Interviewer: The target is a bacterial signal transduction protein.

Target sequence: MKDVMTSNPACCAPDTPLPEVARMMEQHDCGCIPVVEDQDSKKPVGMITDRDIALRGVAQGKDVRSMSARDCMSTSVVTVTPEDSVDDCCKAMEDNQVRRVAVVDHQGGCCGMVSQADVALDTSGKVGQVVREVSQPTDSASNVPGQ

Starting binder: GSEEAEAEFAAFWLLLLEELGHSALLLVPINATLFELVETYDSFEEFFARFREFFERLAEEYGERRFRRVRRLFREDPELFERFFRRVWERYRS

Co-folded model of the target and the binder:
């Protein structure tokens, strides 16, 4: 996973205000931020996405100025290690029905994050390359007649 | 009643979420600004005027293509949007 992961992702605390979480997402061009117990340990306690904020905050008519990452985050954090294989990571995502996993070191600190898309793009030298090309937006896929 | 107002409020935000592509980056500043404007101004008219100014600045910053449908809706049915934001004003001040 070390070669596939986003290394040293921006992390927030459970009490990080939602406006600050959204600014971090814009600043780092990401849609998901690990929520860690503290910045020293970086032990993951949740993950928060832009969709979580939209559905659990804004769409509920709540004042996001008074909300924090804890109020919208998912607390079921799936983890892998940098030494885990791509296949191990895919199995973890499938078994837990998640599209993103945190990468933790042997001290339990978050050192990376992996999305389902990251895994799909990295397996380009094998049969997975054909699957990824077919998995591009279907309207842009052209099939050659006669095969 | 208030149950009907709550349902209408949630439905509008879900429609707006879909129009803006489900981006918290856009919905968070919109939500925060609405609450700030409700707290700052004593009249709906000032609140609504300032919200429209903010929305236009946001559209300029993030590109007019993403906001084209929402801006068209404001133009084509201004009374509908005014009624909705009057409910927002009343709800958020309560």
């Amino acid at each position: 996973m070390k070669d596939v992961m986003t290394s040293n992702p921006a992390c927030c605390a459970p009490d990080t205000p939602l406006p600050e979480v959204a600014r971090m997402m814009e600043q780092h061009d990401c849609g998901c931020i690990p929520v860690v117990e503290d910045q020293d340990s970086k032990k993951p306690v949740g993950m928060i996405t832009d969709r979580d904020i939209a559905l659990r905050g804004v769409a509920q008519g709540k004042d996001v100025r008074s909300m924090s990452a804890r109020d919208c985050m998912s607390t079921s954090v799936v983890t892998v290690t940098p030494e885990d294989s791509v296949d191990d990571c895919c199995k973890a995502m499938e078994d837990n029905q998640v599209r993103r996993v945190a990468v933790v070191d042997h001290q339990g600190g978050c050192c990376g994050m992996v999305s389902q898309a990251d895994v799909a793009l990295d397996t380009s030298g094998k049969v997975g390359q054909v699957v990824r090309e077919v998995s591009q937006p279907t309207d842009s896929a052209s099939n050659v007649p006669g095969q | 009643g208030s149950e009907e107002a709550e349902a209408e409020f949630a439905a509008f935000w879900l429609l707006l979420l879909e129009e803006l592509g489900h981006s918290a980056l856009l919905l968070v500043p919109i939500n925060a600004t609405l609450f700030e404007l409700v707290e700052t101004y004593d009249s709906f008219e000032e609140f609504f005027a300032r919200f429209r100014e903010f929305f236009e600045r946001l559209a300029e910053e993030y590109g007019e293509r993403r906001f084209r449908r929402v801006r068209r809706l404001f133009r084509e049915d201004p009374e509908l949007f005014e009624r909705f934001f009057r409910r927002v004003w009343e709800r958020y001040r309560s």

Designer: Every structure and binding outcome here is a computer prediction, not a measurement.

Interviewer: What does Leu25Phe/Tyr92Phe do to the binder?

Designer: It is computed to be highly favorable and becomes the parent sequence. On helix 2, Phe25 keeps leucine's contacts with target Ala22 and Glu26 but trades Met25 for Arg23. On helix 5, Phe92 rests against target Gly61, which tyrosine only grazed. Both rings may fit better, but their contributions cannot be separated.

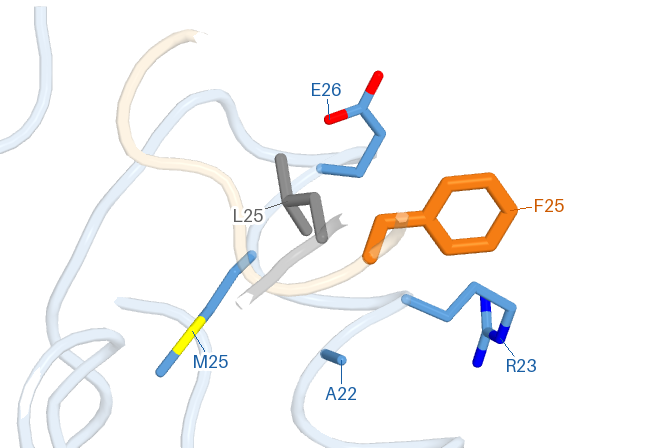
Leu25Phe beside target Ala22, Arg23, Met25 and Glu26, with the old side chain gray, the new one orange and target residues blue. Only one of the repeated predictions is pictured each time, with dashes for its possible hydrogen bonds; the text follows the consensus of the predictions, so the two can differ.

Interviewer: What about Ala10Phe, on helix 1?

Designer: This mutant is expected to be a weaker binder. Alanine only brushes target Leu55, whereas phenylalanine lies against Leu55 and Ala59. However, binder Phe25 loses target Arg23 and binder Val28 loses target Val64, so the added bulk may disturb the fit elsewhere.

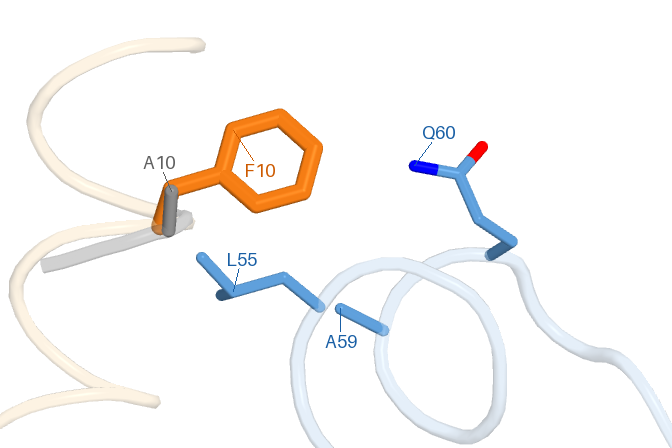
Ala10Phe with target Leu55, Ala59 and Gln60.

Interviewer: And Ala24Ile, on helix 2?

Designer: It is predicted to be strongly deleterious. Alanine touches target Asp50; isoleucine also reaches Ala22, Met25 and Ile53, while binder Phe25 loses target Ala22. A branched side chain probably crowds this spot.

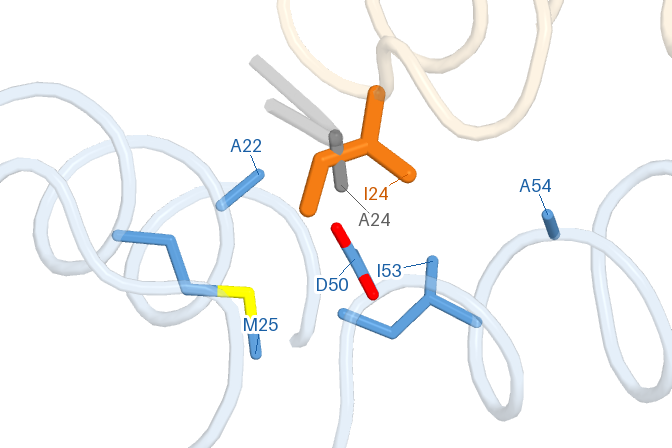
Ala24Ile among target Ala22, Met25, Asp50 and Ile53.

Interviewer: How does Asn31Val fare, further along that helix?

Designer: A much weaker binder is expected. Valine keeps asparagine's contacts with target Val58 and Val64, but its side chain cannot make the hydrogen bonds to the backbone of Lys62 and Val64. The binder also shifts, suggesting that those bonds hold it in position.

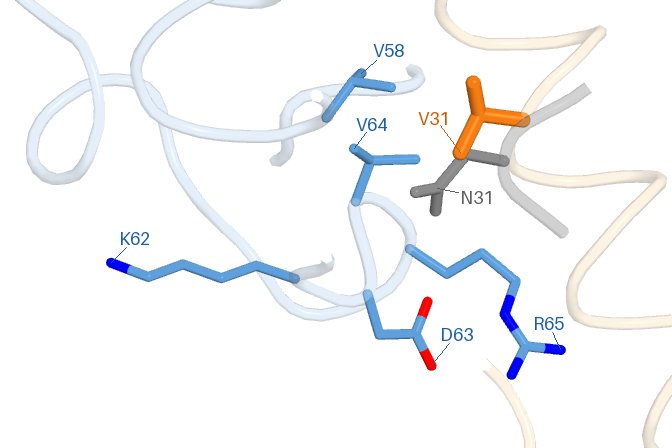
Asn31Val with target Val58, Lys62 and Val64.

Interviewer: What happens with Leu17Phe/Val28Ile?

Designer: The pair is predicted to be neutral, so the parent sequence stays. On helix 1, Phe17 adds target Ala54 to Asp50 and Arg51; on helix 2, Ile28 adds target Ala22 to Pro19 and Val64. Losses elsewhere, including binder Leu14's contact with target Arg51, may offset these gains.

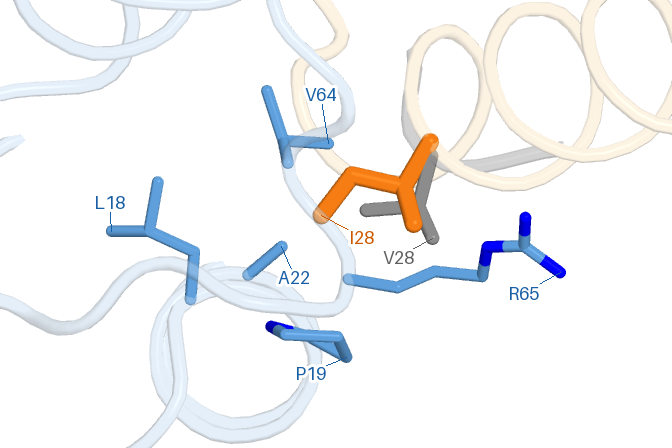
Val28Ile near target Pro19, Ala22 and Val64.

Interviewer: And Phe25Tyr/Arg91Gly?

Designer: That is computed to be unfavorable. Tyr25 keeps target Ala22 and Glu26 but loses Arg23. On helix 5, glycine gives up arginine's contact with target Gln60 and its hydrogen bond to the Ala59 backbone, and may also loosen the helix. Either replacement could be responsible.

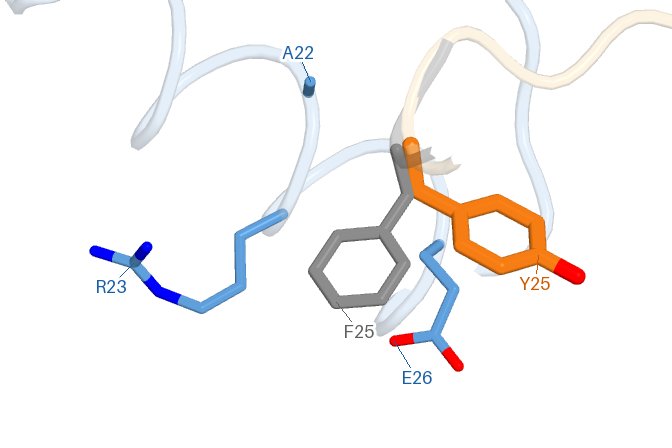
Phe25Tyr beside target Ala22, Arg23 and Glu26.

Interviewer: What does Phe25Leu/Phe81Leu give?

Designer: It is expected to be a weaker binder. In a shifted pose, Leu25 meets target Met25 and Asp50 instead of Arg23 and Glu26, and binder Leu14 loses target Arg51 and Leu55. Position 81, on helix 5, has no lasting target contact with either side chain, though it could matter to the binder's fold.

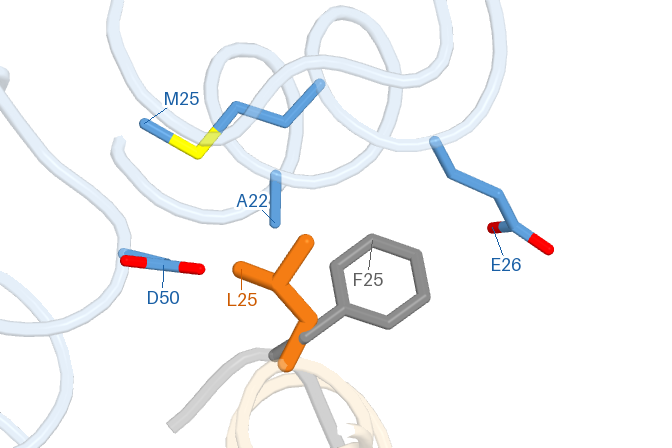
Phe25Leu with target Ala22, Met25, Glu26 and Asp50, the old binder overlaid on the new pose.

Interviewer: How about Ala24Glu/Phe25His?

Designer: Together they are computed to be very unfavorable. Glu24 gains a salt bridge to target Arg51 and a backbone hydrogen bond with Asp50, but brings its negative charge near that aspartate. His25 hydrogen-bonds to target Glu26 and loses Arg23, and the binder moves. Repulsion and altered packing plausibly outweigh the new polar bonds.

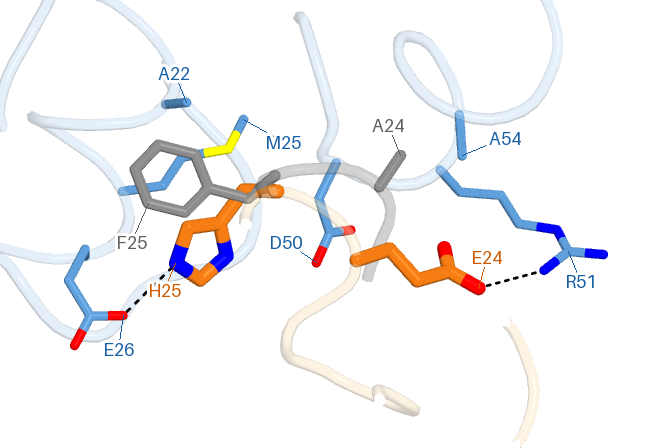
Ala24Glu/Phe25His with target Glu26, Asp50 and Arg51, the old binder overlaid on the new pose.

Interviewer: And Phe35Tyr/Phe92Tyr?

Designer: Adding these hydroxyls is predicted to be deleterious. On helix 2, Tyr35 still meets target Lys62 and Asp63 and now hydrogen-bonds to the Gly61 backbone. Tyr92 keeps its contact with target Gly61. Stripping water from the hydroxyls may cost more than the bond returns, and binder Leu17 also loses target Asp50.

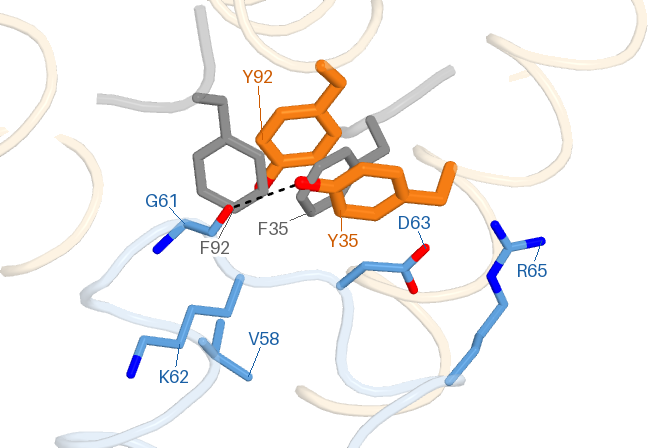
Phe35Tyr/Phe92Tyr around target Gly61, Lys62 and Asp63.

Interviewer: What comes of Glu18Asp/Ser23Gly?

Designer: Binding is expected to be about the same, and the parent sequence stands. Position 18, on helix 1, has no persistent target contact either way. On helix 2, Gly23 loses serine's hydrogen bond to target Glu26 and only skims Asp50, so that bond looks dispensable.

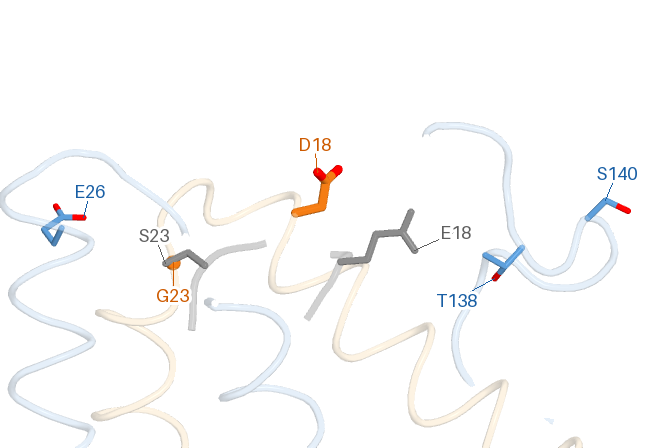
Glu18Asp/Ser23Gly with target Glu26, Thr138 and Ser140.

Interviewer: What about Trp13Met, on helix 1?

Designer: This replacement is computed to be highly unfavorable. Methionine touches target Val58 and Ala59 just as tryptophan does, so the contact partners do not explain it. Perhaps the broad, rigid ring covers this hydrophobic patch more completely.

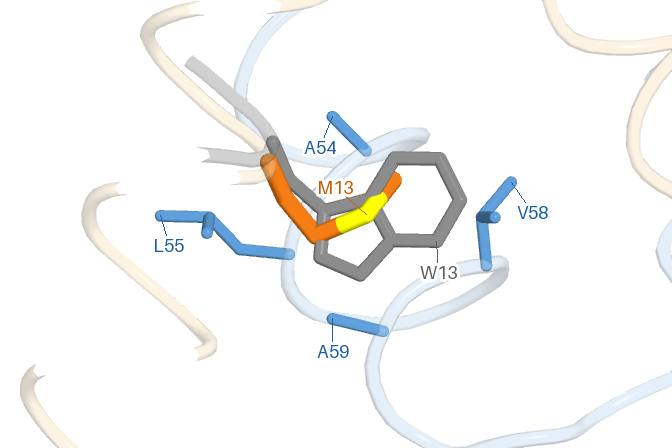
Trp13Met facing target Ala54, Leu55, Val58 and Ala59.

Interviewer: And Arg91Val?

Designer: It is predicted to be beneficial and joins the parent sequence. Valine gives up the hydrogen bond to the target's Ala59 backbone and makes only glancing contact with Ala59, Gln60 and Gly61. The contacts offer no clear reason for the gain, but arginine's bond appears unnecessary.

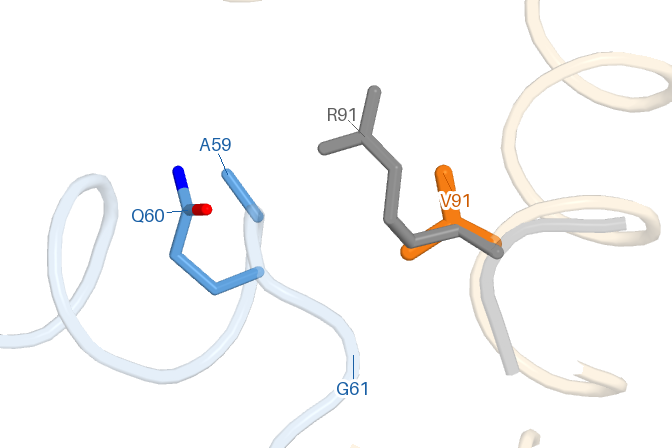
Arg91Val beside target Ala59, Gln60 and Gly61.

Interviewer: How does Val28Ile do alone?

Designer: It is predicted to be neutral, so valine stays. Isoleucine keeps target Pro19 and adds Ala22. There seems to be room for the extra carbon, but little reward.

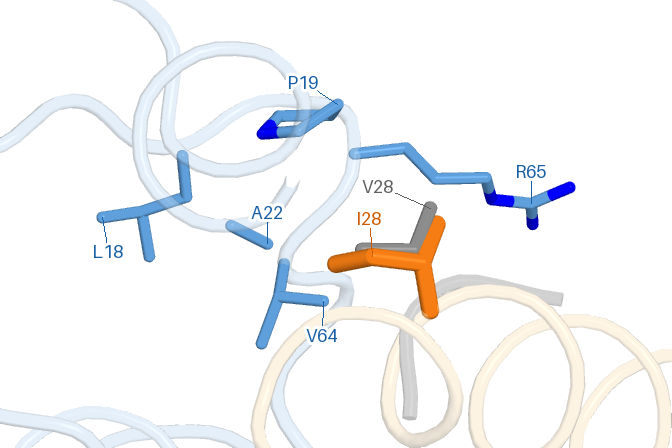
Val28Ile with target Pro19, Ala22 and Val64.

Interviewer: What about Phe9Tyr/Phe35Ile?

Designer: This mutant is expected to be a stronger binder and becomes the parent sequence. On helix 1, Tyr9 stays against target Ala59 and adds a hydrogen bond to its backbone. Ile35 keeps target Asp63 while releasing Gly61 and Lys62, and binder Val28 regains target Val64. The new bond may help, but neither replacement is tested alone.

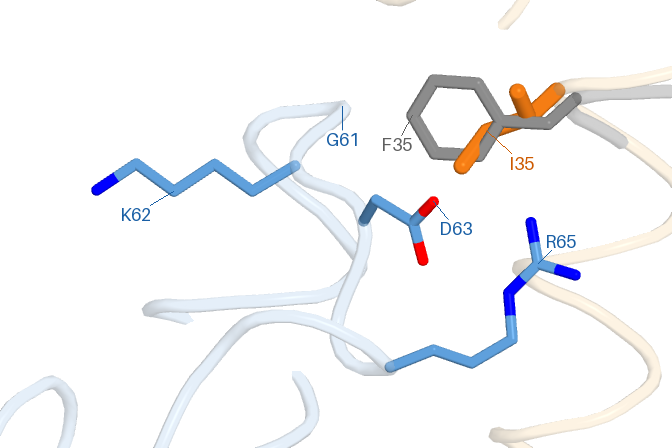
Phe35Ile near target Gly61, Lys62, Asp63 and Arg65.

Interviewer: And Ala24Ile/Ala32Met?

Designer: The combination is computed to be unfavorable. Ile24 extends beyond alanine's target partners, Ala22 and Asp50, to Met25, Ile53 and Ala54. Met32, also on helix 2, touches target Arg65 as alanine does. Crowding at position 24 would agree with the result for Ala24Ile alone.

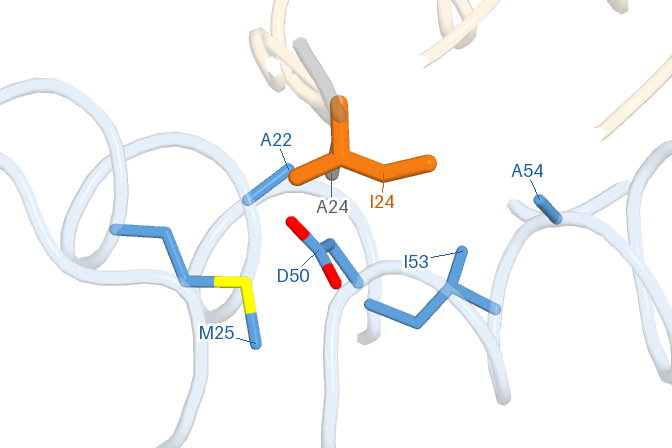
Ala24Ile among target Ala22, Met25, Asp50, Ile53 and Ala54.

Interviewer: What does Leu17Trp/Ser23Asn do?

Designer: It is predicted to be strongly deleterious. Trp17 adds target Ala54 to Asp50 and Arg51, while Asn23, like serine here, only grazes target Glu26. Binder Tyr9 loses its hydrogen bond to target Ala59, and binder Leu14 loses target Arg51, suggesting that helix 1 sits less well.

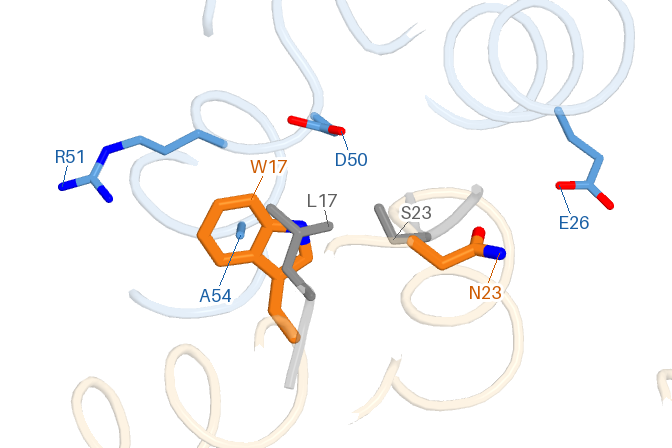
Leu17Trp/Ser23Asn with target Glu26, Asp50, Arg51 and Ala54.

Interviewer: How about Ala7Arg/Ile30Thr?

Designer: A far weaker binder is expected. Neither original residue, on helices 1 and 2 respectively, consistently touches the target, and the mutant cannot be placed reliably, so contacts give no explanation. A disturbed binder fold is one possibility.

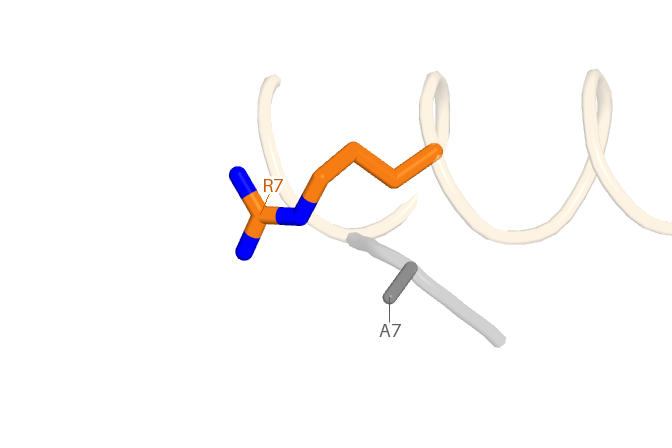
Ala7Arg overlaid on the earlier design's pose, with no target residue close enough to draw.

Interviewer: And Leu17Trp by itself?

Designer: It is computed to be very unfavorable. Tryptophan keeps target Arg51 but trades Asp50 for Ala54, and the binder shifts. Binder Tyr9 again loses its hydrogen bond, and binder Phe25 loses target Arg23. This replacement could therefore account for the Leu17Trp/Ser23Asn result. Since phenylalanine is tolerated alongside Val28Ile, tryptophan probably exceeds the available space.

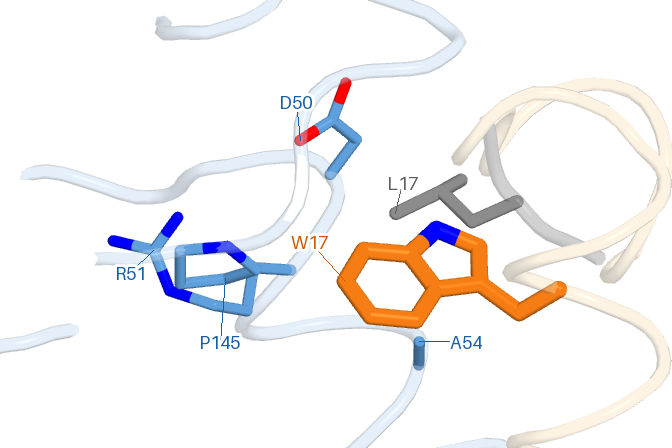
Leu17Trp with target Asp50, Arg51, Ala54 and Pro145.

Interviewer: Which design comes out best overall?

Designer: The one carrying Phe9Tyr/Leu25Phe/Phe35Ile/Arg91Val/Tyr92Phe. It is expected to be a much stronger binder than the start, and its interface is modelled with confidence.

Final binder: GSEEAEAEYAAFWLLLLEELGHSAFLLVPINATLIELVETYDSFEEFFARFREFFERLAEEYGERRFRRVRRLFREDPELFERFFRRVWEVFRS

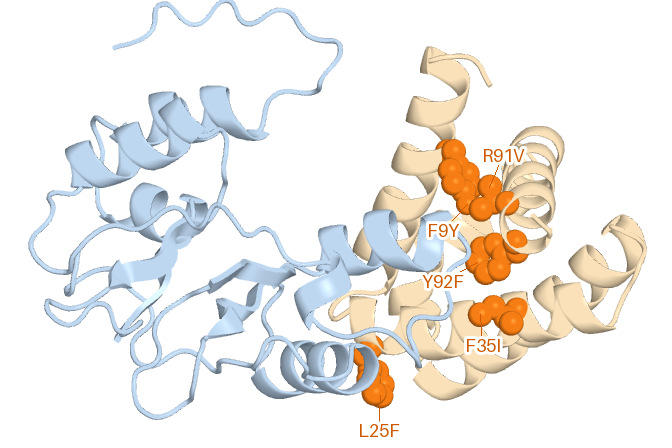
The final complex, with the target pale blue, the binder pale orange and side chains that differ from the start as orange spheres.

Interviewer: What does this target want from a binder?

Designer: On binder helix 1, the predictions favor the large ring of Trp13 over target Val58 and Ala59, with Leu14 against target Arg51 and Leu55 and the moderately sized Leu17 against target Asp50 and Arg51. On helix 2, they favor a small Ala24 beside target Asp50, valine or isoleucine at 28, and Asn31, whose amide hydrogen-bonds to the target's loop backbone at Lys62 and Val64. On helix 5, valine is preferred to arginine at 91.

They also favor Phe25 against target Arg23 and Glu26, Tyr9 bonding to target Ala59, and nonpolar Ile35 and Phe92 along the target loop, although that evidence comes from paired replacements.

They argue against bulk at binder positions 10 and 24, tryptophan at 17, and giving up the Trp13 ring or Asn31 amide. Negative charge near target Asp50 looks risky, as can changes away from the interface. Extra contacts often bring no predicted gain, especially when existing ones are lost.